Researcher: Which surface of the target does the binder cover?

Modeller: A mostly helical face, with adjoining loops, of a glyoxalase from Arcicella. The binder is a nanobody. All structures and outcomes here are computed, so each verdict reflects a model's assessment of the interface rather than an experiment.

Researcher: I number each chain sequentially, without an antibody scheme.

The target: MNRETDIKNIRPILTFEIEAEGELEKFQNEVLRPILKLQHELLKQIFKTYCDKRKGTFYKLSDKDKLIYIDQAVRKDMKFKHYLEGIITGVFTLEEYQNFLKNEEELTKRMVNLLVQRLQSGV

The starting binder, our first parent sequence: QLQLQESGPGLVKPSETLSLTCTVSGGSVSDVKYYWGWIRQPPGKGLEWIGHIEGAVITFYNPSLENRVTISVDTSKNQFSLKLSSVTAADTAVYYCARADGKEGPAELGEGWYRGQGTLVTVSS

Co-folded model of the target and the binder:
């Protein structure tokens, strides 16, 4: 078993209309987006569990308030934010993790934006 | 049916603020199903996502630009706007206002964006 090869092989192949410019956009498109798509159904179940543990308040909200709720849950609930970040980074190769660290602050912001939008797509 | 029209100055001096407005007809800037955003294309380069607003409520910015970017909405005029501060020659580009369907997942690249015609903004002394 080779973790590095196997991790890359389970990711969906994504195609983009225009090649990304710069290293950050390239990492986002080649690493973050495929992993977020791979994890999509798991992320939905995780968010459902998050909401259920909080009396299901989310389900009663208007569509606009649901978007705000998701944004706040992912950005302001630090335990939840770190939990979600771990689900994404846990499927990096070691080389990808080293590359991530070179621009960690900005790539984390991109990852969080993608997580928020991924969960909001269900509304 | 949906029409997006960019307006604003085509020439901006370095260090000043680039300001553009998008007027929307055939749709609503407050519709929670859609992202309303700005994309640019520098000469000879690919599309770069600047940012967008969802349902007139939640803003998302390209982290490479977030310290200089503000996107806002005027729901009474059905318009949304871009302000990009402290511009340099690197900000010369064709700027497009655009709409994307938020239900298809993250829309940070140009694919899936319905774009206006675009407006060239040149940053020059």
């Amino acid at each position: 078993m080779n973790r590095e090869t196997d991790i890359k092989n389970i990711r969906p192949i994504l195609t983009f209309e225009i090649e990304a410019e710069g290293e950050l956009e390239k990492f986002q498109n080649e690493v973050l987006r495929p992993i977020l798509k791979l994890q999509h159904e798991l992320l939905k179940q995780i968010f459902k569990t998050y909401c259920d543990k909080r009396k299901g308040t989310f389900y009663k909200l208007s569509d606009k308030d649901k978007l705000i709720y998701i944004d706040q849950a992912v950005r302001k609930d630090m335990k939840f934010k770190h939990y979600l970040e771990g689900i994404i980074t846990g499927v990096f190769t070691l080389e990808e993790y080293q590359n991530f660290l070179k621009n960690e602050e900005e790539l984390t912001k991109r990852m969080v934006n993608l997580l928020v939008q991924r969960l909001q797509s269900g509304v | 049916q949906l029409q997006l029209q960019e307006s604003g100055p085509g020439l901006v001096k370095p260090s000043e603020t680039l300001s553009l407005t998008c007027t929307v007809s055939g749709g609503s800037v407050s519709d929670v199903k859609y992202y309303w955003g700005w994309i640019r294309q520098p000469p000879g380069k690919g599309l770069e996502w600047i940012g967008h607003i969802e349902g007139a409520v939640i803003t998302f910015y390209n982290p490479s630009l977030e310290n200089r970017v503000t996107i806002s909405v005027d729901t009474s005029k059905n318009q949304f706007s871009l302000k990009l501060s402290s511009v340099t020659a690197a900000d010369t580009a064709v700027y497009y206002c655009a709409r994307a369907d938020g239900k298809e997942g993250p829309a940070e690249l140009g694919e899936g964006w319905y774009r206006g015609q675009g407006t060239l903004v040149t940053v020059s002394s």

What does threonine in place of His52 in CDR2 do?

Modeller: It is expected to reduce affinity sharply. His52 hydrogen-bonds to the target's Gln117, and the mutant has no reliable placement. Threonine may be too short to reach that partner.

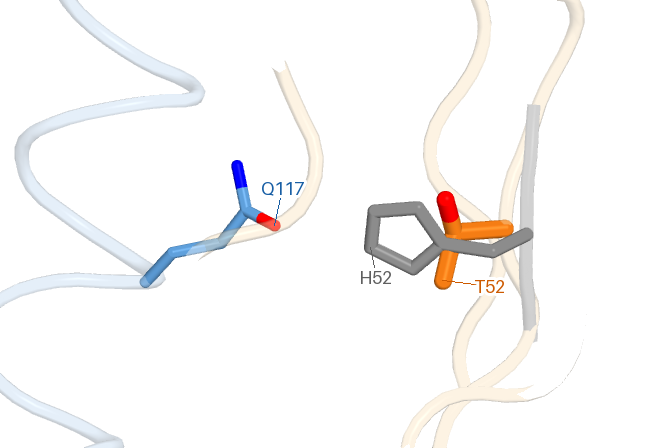
Threonine in place of His52, overlaid on the parent's pose near Gln117, with the old side chain gray, the new orange and the target blue. Each close-up shows one of several predicted models, with close polar atoms joined by dashes; the discussion ignores those that don't recur across predictions.

Researcher: And tyrosine in place of Phe60, also in CDR2?

Modeller: That is expected to hurt badly. Phe60 rests against target Asn113, Val116 and Gln117, while the mutant cannot be docked with confidence. The added hydroxyl may not fit this patch.

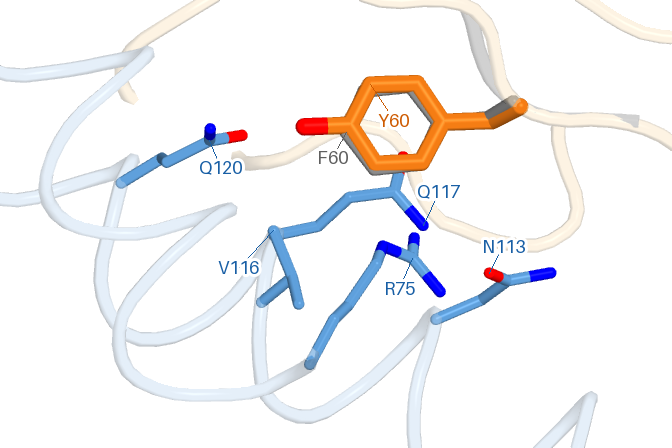
Tyrosine in place of Phe60, overlaid near target Asn113, Val116 and Gln117.

Researcher: Arginine in place of Glu108 in CDR3?

Modeller: A large drop in affinity is expected. Glu108 only grazes target Arg33, yet with arginine the binding arrangement becomes uncertain. Repulsion between positive charges could contribute.

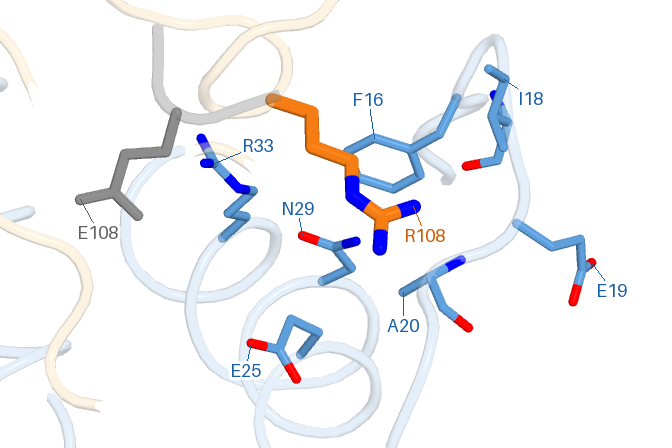
Arginine in place of Glu108, overlaid near target Phe16, Glu25 and Arg33.

Researcher: What about methionine in place of Glu108?

Modeller: It too is expected to hurt greatly, and no dependable complex emerges. Methionine is neutral, so repulsion cannot explain both results. This parent may rely on glutamate's loose attraction to target Arg33.

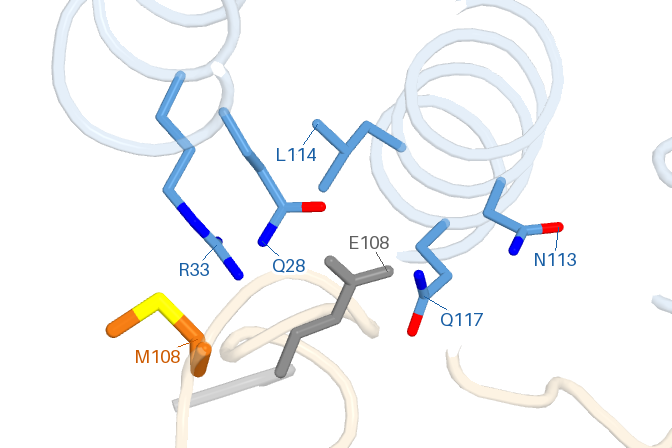
Methionine in place of Glu108, overlaid near target Arg33, Leu114 and Gln117.

Researcher: Tyrosine in place of Gly102 with glutamine in place of Glu108, both in CDR3?

Modeller: Together they are expected to reduce affinity steeply. The original residues brush target Ser121 and Arg33 respectively. The mutant's position is unresolved, and neither swap can be blamed alone.

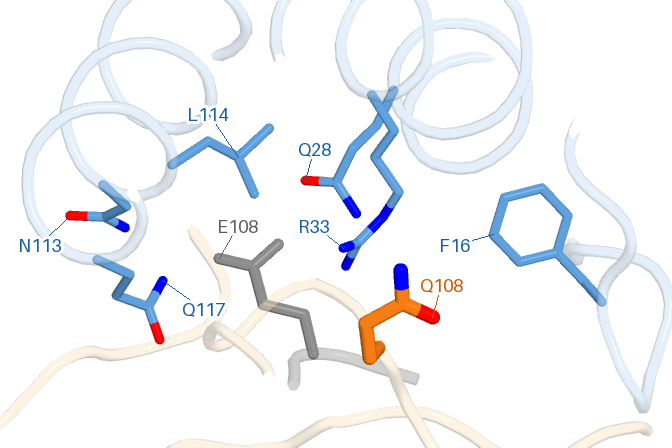
Glutamine in place of Glu108, overlaid near target Phe16, Arg33 and Gln117.

Researcher: Threonine in place of Ser30 in CDR1?

Modeller: Expected affinity is about the same. Neither small polar residue touches the target steadily, and although binder Glu108 now leans on target Arg33, the parent sequence stays.

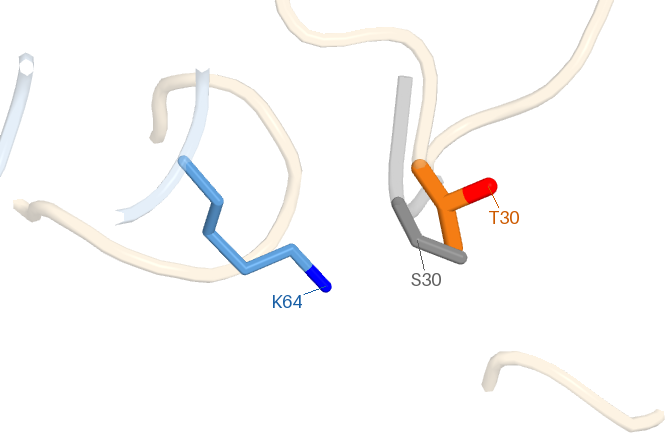
Threonine in place of Ser30, near target Lys64.

Researcher: Glutamate in place of Ser30, plus methionine in place of Phe60?

Modeller: The pair is expected to make little difference and is not kept. Glu30 forms a salt bridge with target Lys64, and the flexible, hydrophobic Met60 retains phenylalanine's three partners. Binder Pro106 gains contact with target Arg118, but His52 loses its hydrogen bond to target Gln117. Gains and losses may cancel.

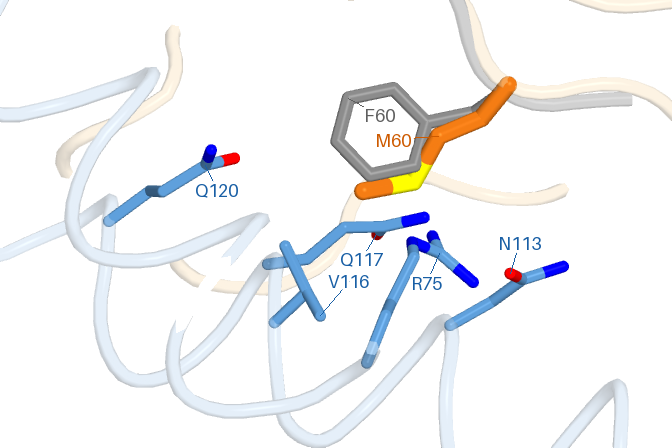
Methionine in place of Phe60, beside target Asn113, Val116 and Gln117.

Researcher: Threonine in place of Lys103 in CDR3?

Modeller: This is expected to hurt. Lys103 only skims target Ser121, which hardly explains why the mutant lacks a trustworthy placement.

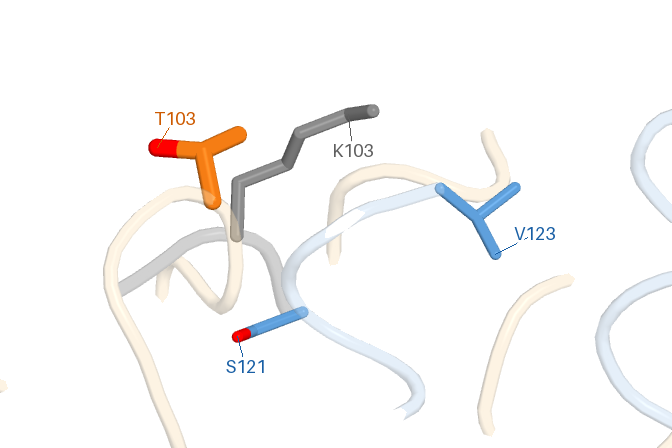
Threonine in place of Lys103, near target Ser121 and Val123.

Researcher: Threonine in place of Phe60, with valine in place of Leu109 in CDR3?

Modeller: They are expected to hurt severely. In the parent, Phe60 covers the patch around target Val116 and Leu109 just reaches target Arg33, whereas the mutant finds no convincing fit. Both side chains shrink, so lost packing is plausible, but their effects cannot be separated.

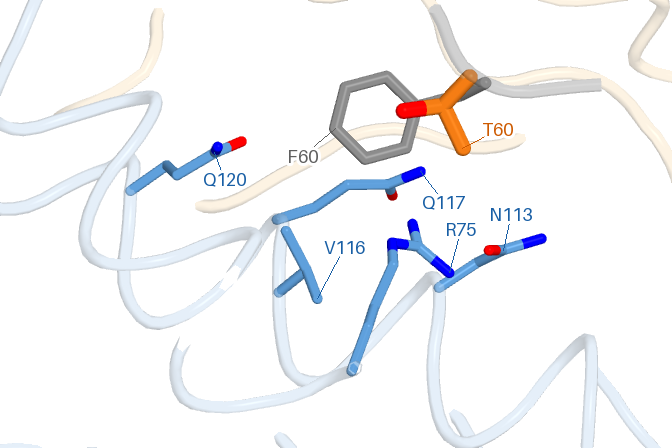
Threonine in place of Phe60, near target Asn113, Val116 and Gln117.

Researcher: Leucine in place of Glu54 in CDR2?

Modeller: This swap is expected to enhance affinity greatly. Glu54 holds a charged side chain against the target's hydrophobic Leu67. Leucine keeps that contact and adds target Gln120, probably sparing the cost of stripping water from a carboxylate. Binder Val57 shifts from target Ile68 to Leu67, and the backbone of binder Pro106 gains a hydrogen bond to target Arg33. This mutant becomes the parent sequence.

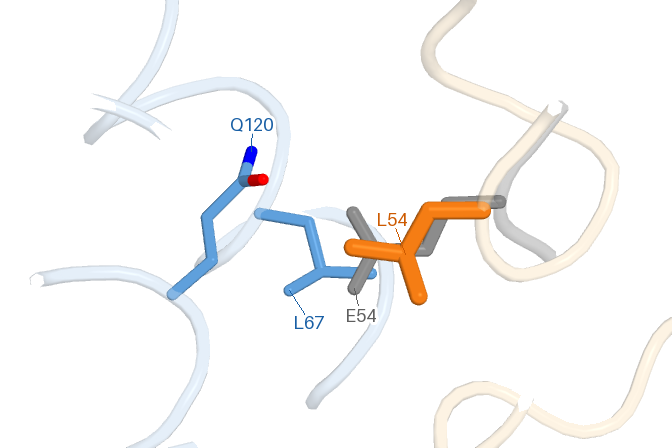
Leucine in place of Glu54, beside target Leu67 and Gln120.

Researcher: Serine in place of Phe60, with threonine in place of Gly105 in CDR3?

Modeller: That combination is expected to reduce affinity heavily. Ser60 makes only glancing contact with target Arg75, Asn113 and Gln117. Thr105 brushes target Arg118 as glycine does, but no longer Ser121. Losing the ring's packing is a likely cause, though the swaps are not isolated.

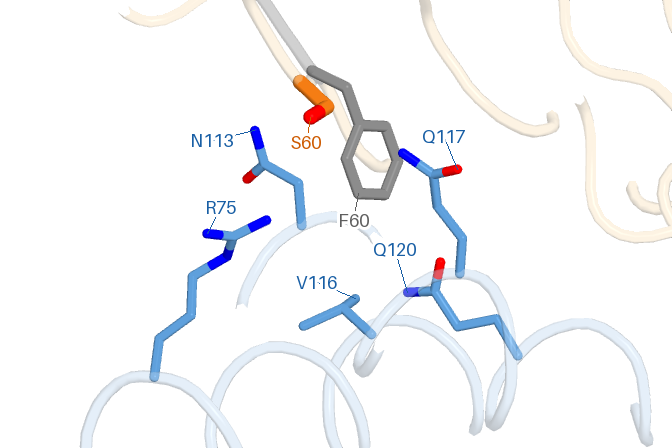
Serine in place of Phe60, near target Arg75, Asn113 and Gln117.

Researcher: Proline in place of Gly105 and glutamate in place of Pro106?

Modeller: These are expected to help. Pro105 meets target His40, where glycine only grazes Arg118 and Ser121. Position 106 trades a backbone hydrogen bond to target Arg33 and packing against Leu114 and Gln117 for contact with Lys37 and a salt bridge to Arg118. Binder Glu108 and Leu109 also settle against target Gln117 and Arg33 respectively. An acid plausibly suits this basic patch, and proline may steady the loop, but the credit belongs to the pair. Both enter the parent sequence.

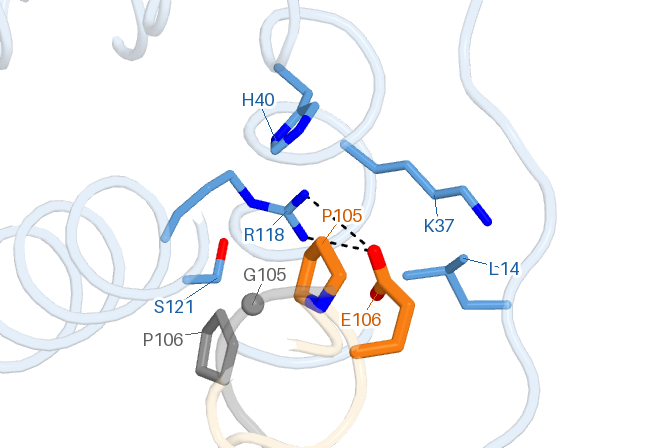
Proline in place of Gly105 and glutamate in place of Pro106, with the old binder overlaid on the new pose near target Lys37, His40 and Arg118.

Researcher: Phenylalanine in place of Gly112 in CDR3?

Modeller: No real change is expected, so glycine stays. It lightly touches target Glu17, and the ring finds no lasting partner.

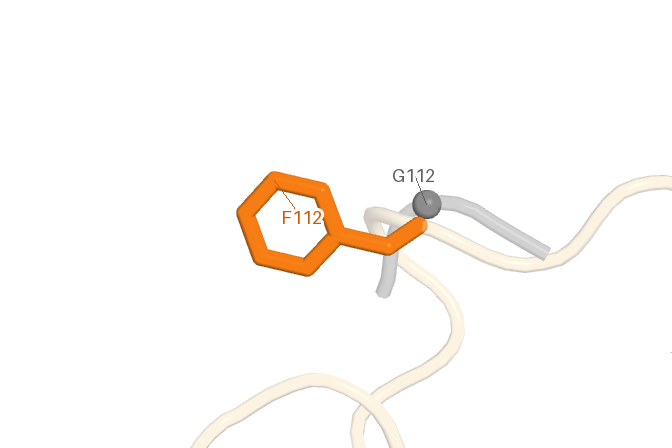
Phenylalanine in place of Gly112, with no target residue close enough to draw.

Researcher: Arginine in place of Gly102?

Modeller: It is expected to enhance affinity. Glycine scarcely reaches target Ser121, while arginine lies against target Leu67 and Gln120 and hydrogen-bonds to the backbone of Gln120 and Val123. Its long stem and hydrogen-donating tip seem suited to both jobs. Binder Tyr35 and the Gly55 backbone gain hydrogen bonds to target Gln120 and Lys64 respectively, although binder Leu54, Val57 and Pro105 each lose a contact. Arg102 joins the parent sequence.

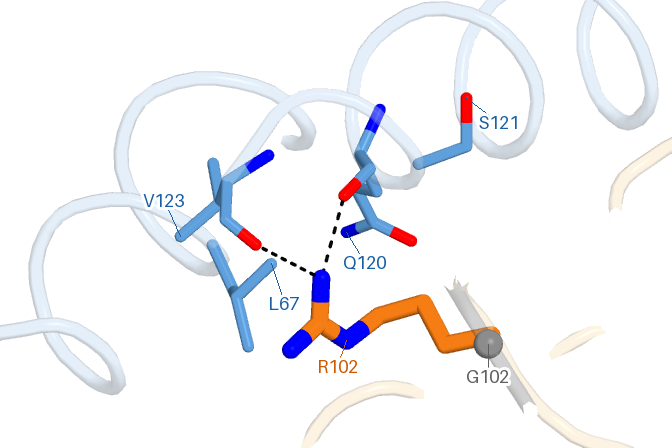
Arginine in place of Gly102, beside target Leu67, Gln120, Ser121 and Val123.

Researcher: Isoleucine in place of Val32 in CDR1?

Modeller: Affinity is expected to hold level. Isoleucine keeps valine's contacts with target Lys64 and Leu67 and adds Asp63, but binder Val57 loses target Ile68. Valine stays.

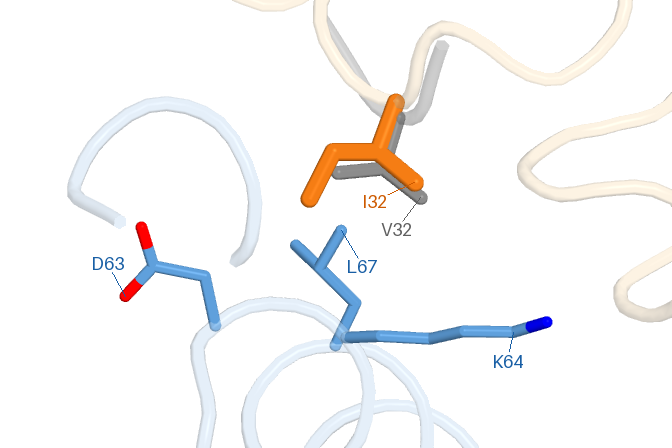
Isoleucine in place of Val32, beside target Asp63, Lys64 and Leu67.

Researcher: Tryptophan in place of Pro105, with alanine in place of Glu108?

Modeller: The expected effect is neutral, and neither is carried forward. Pro105 now sits against target Arg118 and Ser121, while tryptophan spans Lys37, His40 and Arg118. Ala108 keeps target Phe16 but gives up glutamate's salt bridge to Arg33, and binder Glu106 loses its bridge too. Broader packing may offset those losses. In this setting, position 108 apparently can do without an acid.

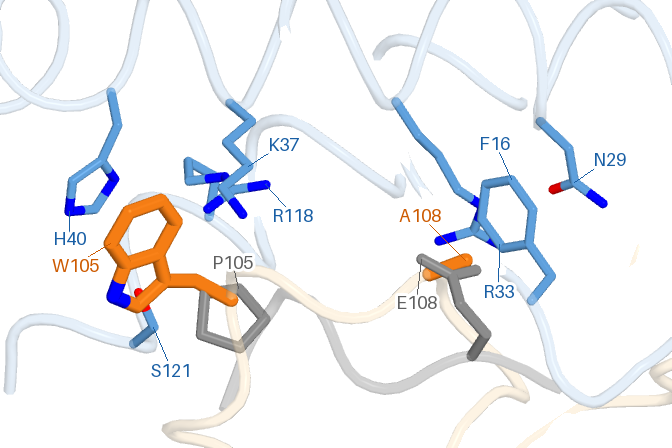
Tryptophan in place of Pro105 and alanine in place of Glu108, near target Phe16, Arg33, Lys37, His40 and Arg118.

Researcher: Isoleucine in place of Pro105?

Modeller: It is expected neither to help nor to hurt. Isoleucine only skims target His40, Arg118 and Ser121, suggesting that proline's ring and closer packing are dispensable here. The parent sequence is unchanged.

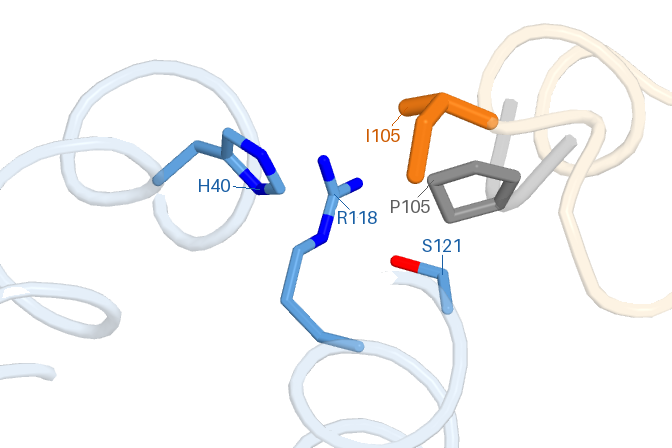
Isoleucine in place of Pro105, near target His40, Arg118 and Ser121.

Researcher: Tyrosine in place of Ile58 in CDR2, with tryptophan in place of the binder's Glu106?

Modeller: They are expected to reduce affinity drastically. Tyr58 keeps isoleucine's contacts with target Leu67, Ile68 and Asp71, adding hydrogen bonds to the backbone of the first two. Trp106 still meets target Lys37 but cannot form the salt bridge to Arg118, and binder Tyr35 and Gly55 lose their hydrogen bonds. Added bulk or lost charge could be responsible, so neither swap takes sole blame.

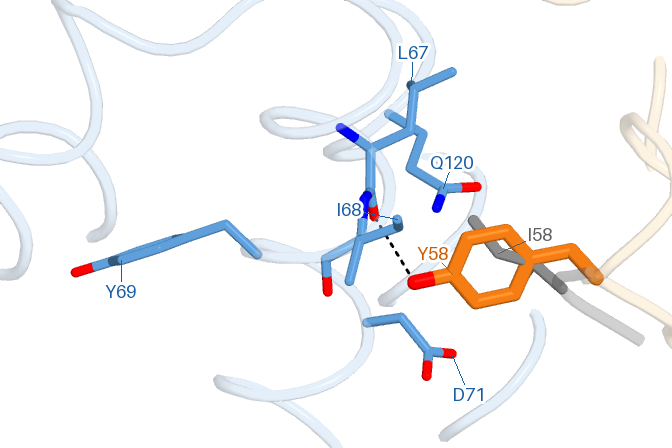
Tyrosine in place of Ile58, beside target Leu67, Ile68 and Asp71.

Researcher: Which design comes out best overall?

Modeller: The one carrying Leu54, Arg102, Pro105 and Glu106. Its interface is confidently modelled, and it is expected to bind far better than the start.

Its sequence: QLQLQESGPGLVKPSETLSLTCTVSGGSVSDVKYYWGWIRQPPGKGLEWIGHILGAVITFYNPSLENRVTISVDTSKNQFSLKLSSVTAADTAVYYCARADRKEPEAELGEGWYRGQGTLVTVSS

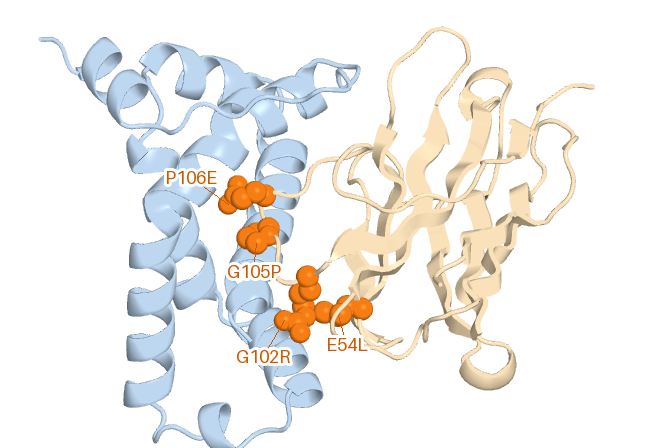
The whole final complex, with the target pale blue, the binder pale orange and side chains that differ from the start as orange spheres.

Researcher: So what does this target want from a binder?

Modeller: The predictions favor hydrophobic side chains around target Leu67 and Ile68, notably the binder's Leu54, alongside Val32, Val57 and Ile58. On the helix bearing target Gln117, they favor His52 for its hydrogen bond and a sizeable nonpolar residue at 60: phenylalanine, or possibly methionine. In CDR3, they favor arginine at 102 to reach the target's backbone, lysine over threonine at 103, and glutamates at 106 and 108 facing target Arg118 and Arg33, although both bridges can go when Trp105 accompanies Ala108. Framework residues 62 to 64 and 66 also meet target Glu106, Lys109 and Arg110, but no mutant probes them.

The predictions argue against glutamate at binder position 54, threonine at 52, tyrosine and probably small polar residues at 60, arginine or methionine at 108, and bulky aromatics at 58 and 106 together. Positions 30, 32, 105 and 112 tolerate some variation, and extra contacts there do not by themselves raise expected affinity.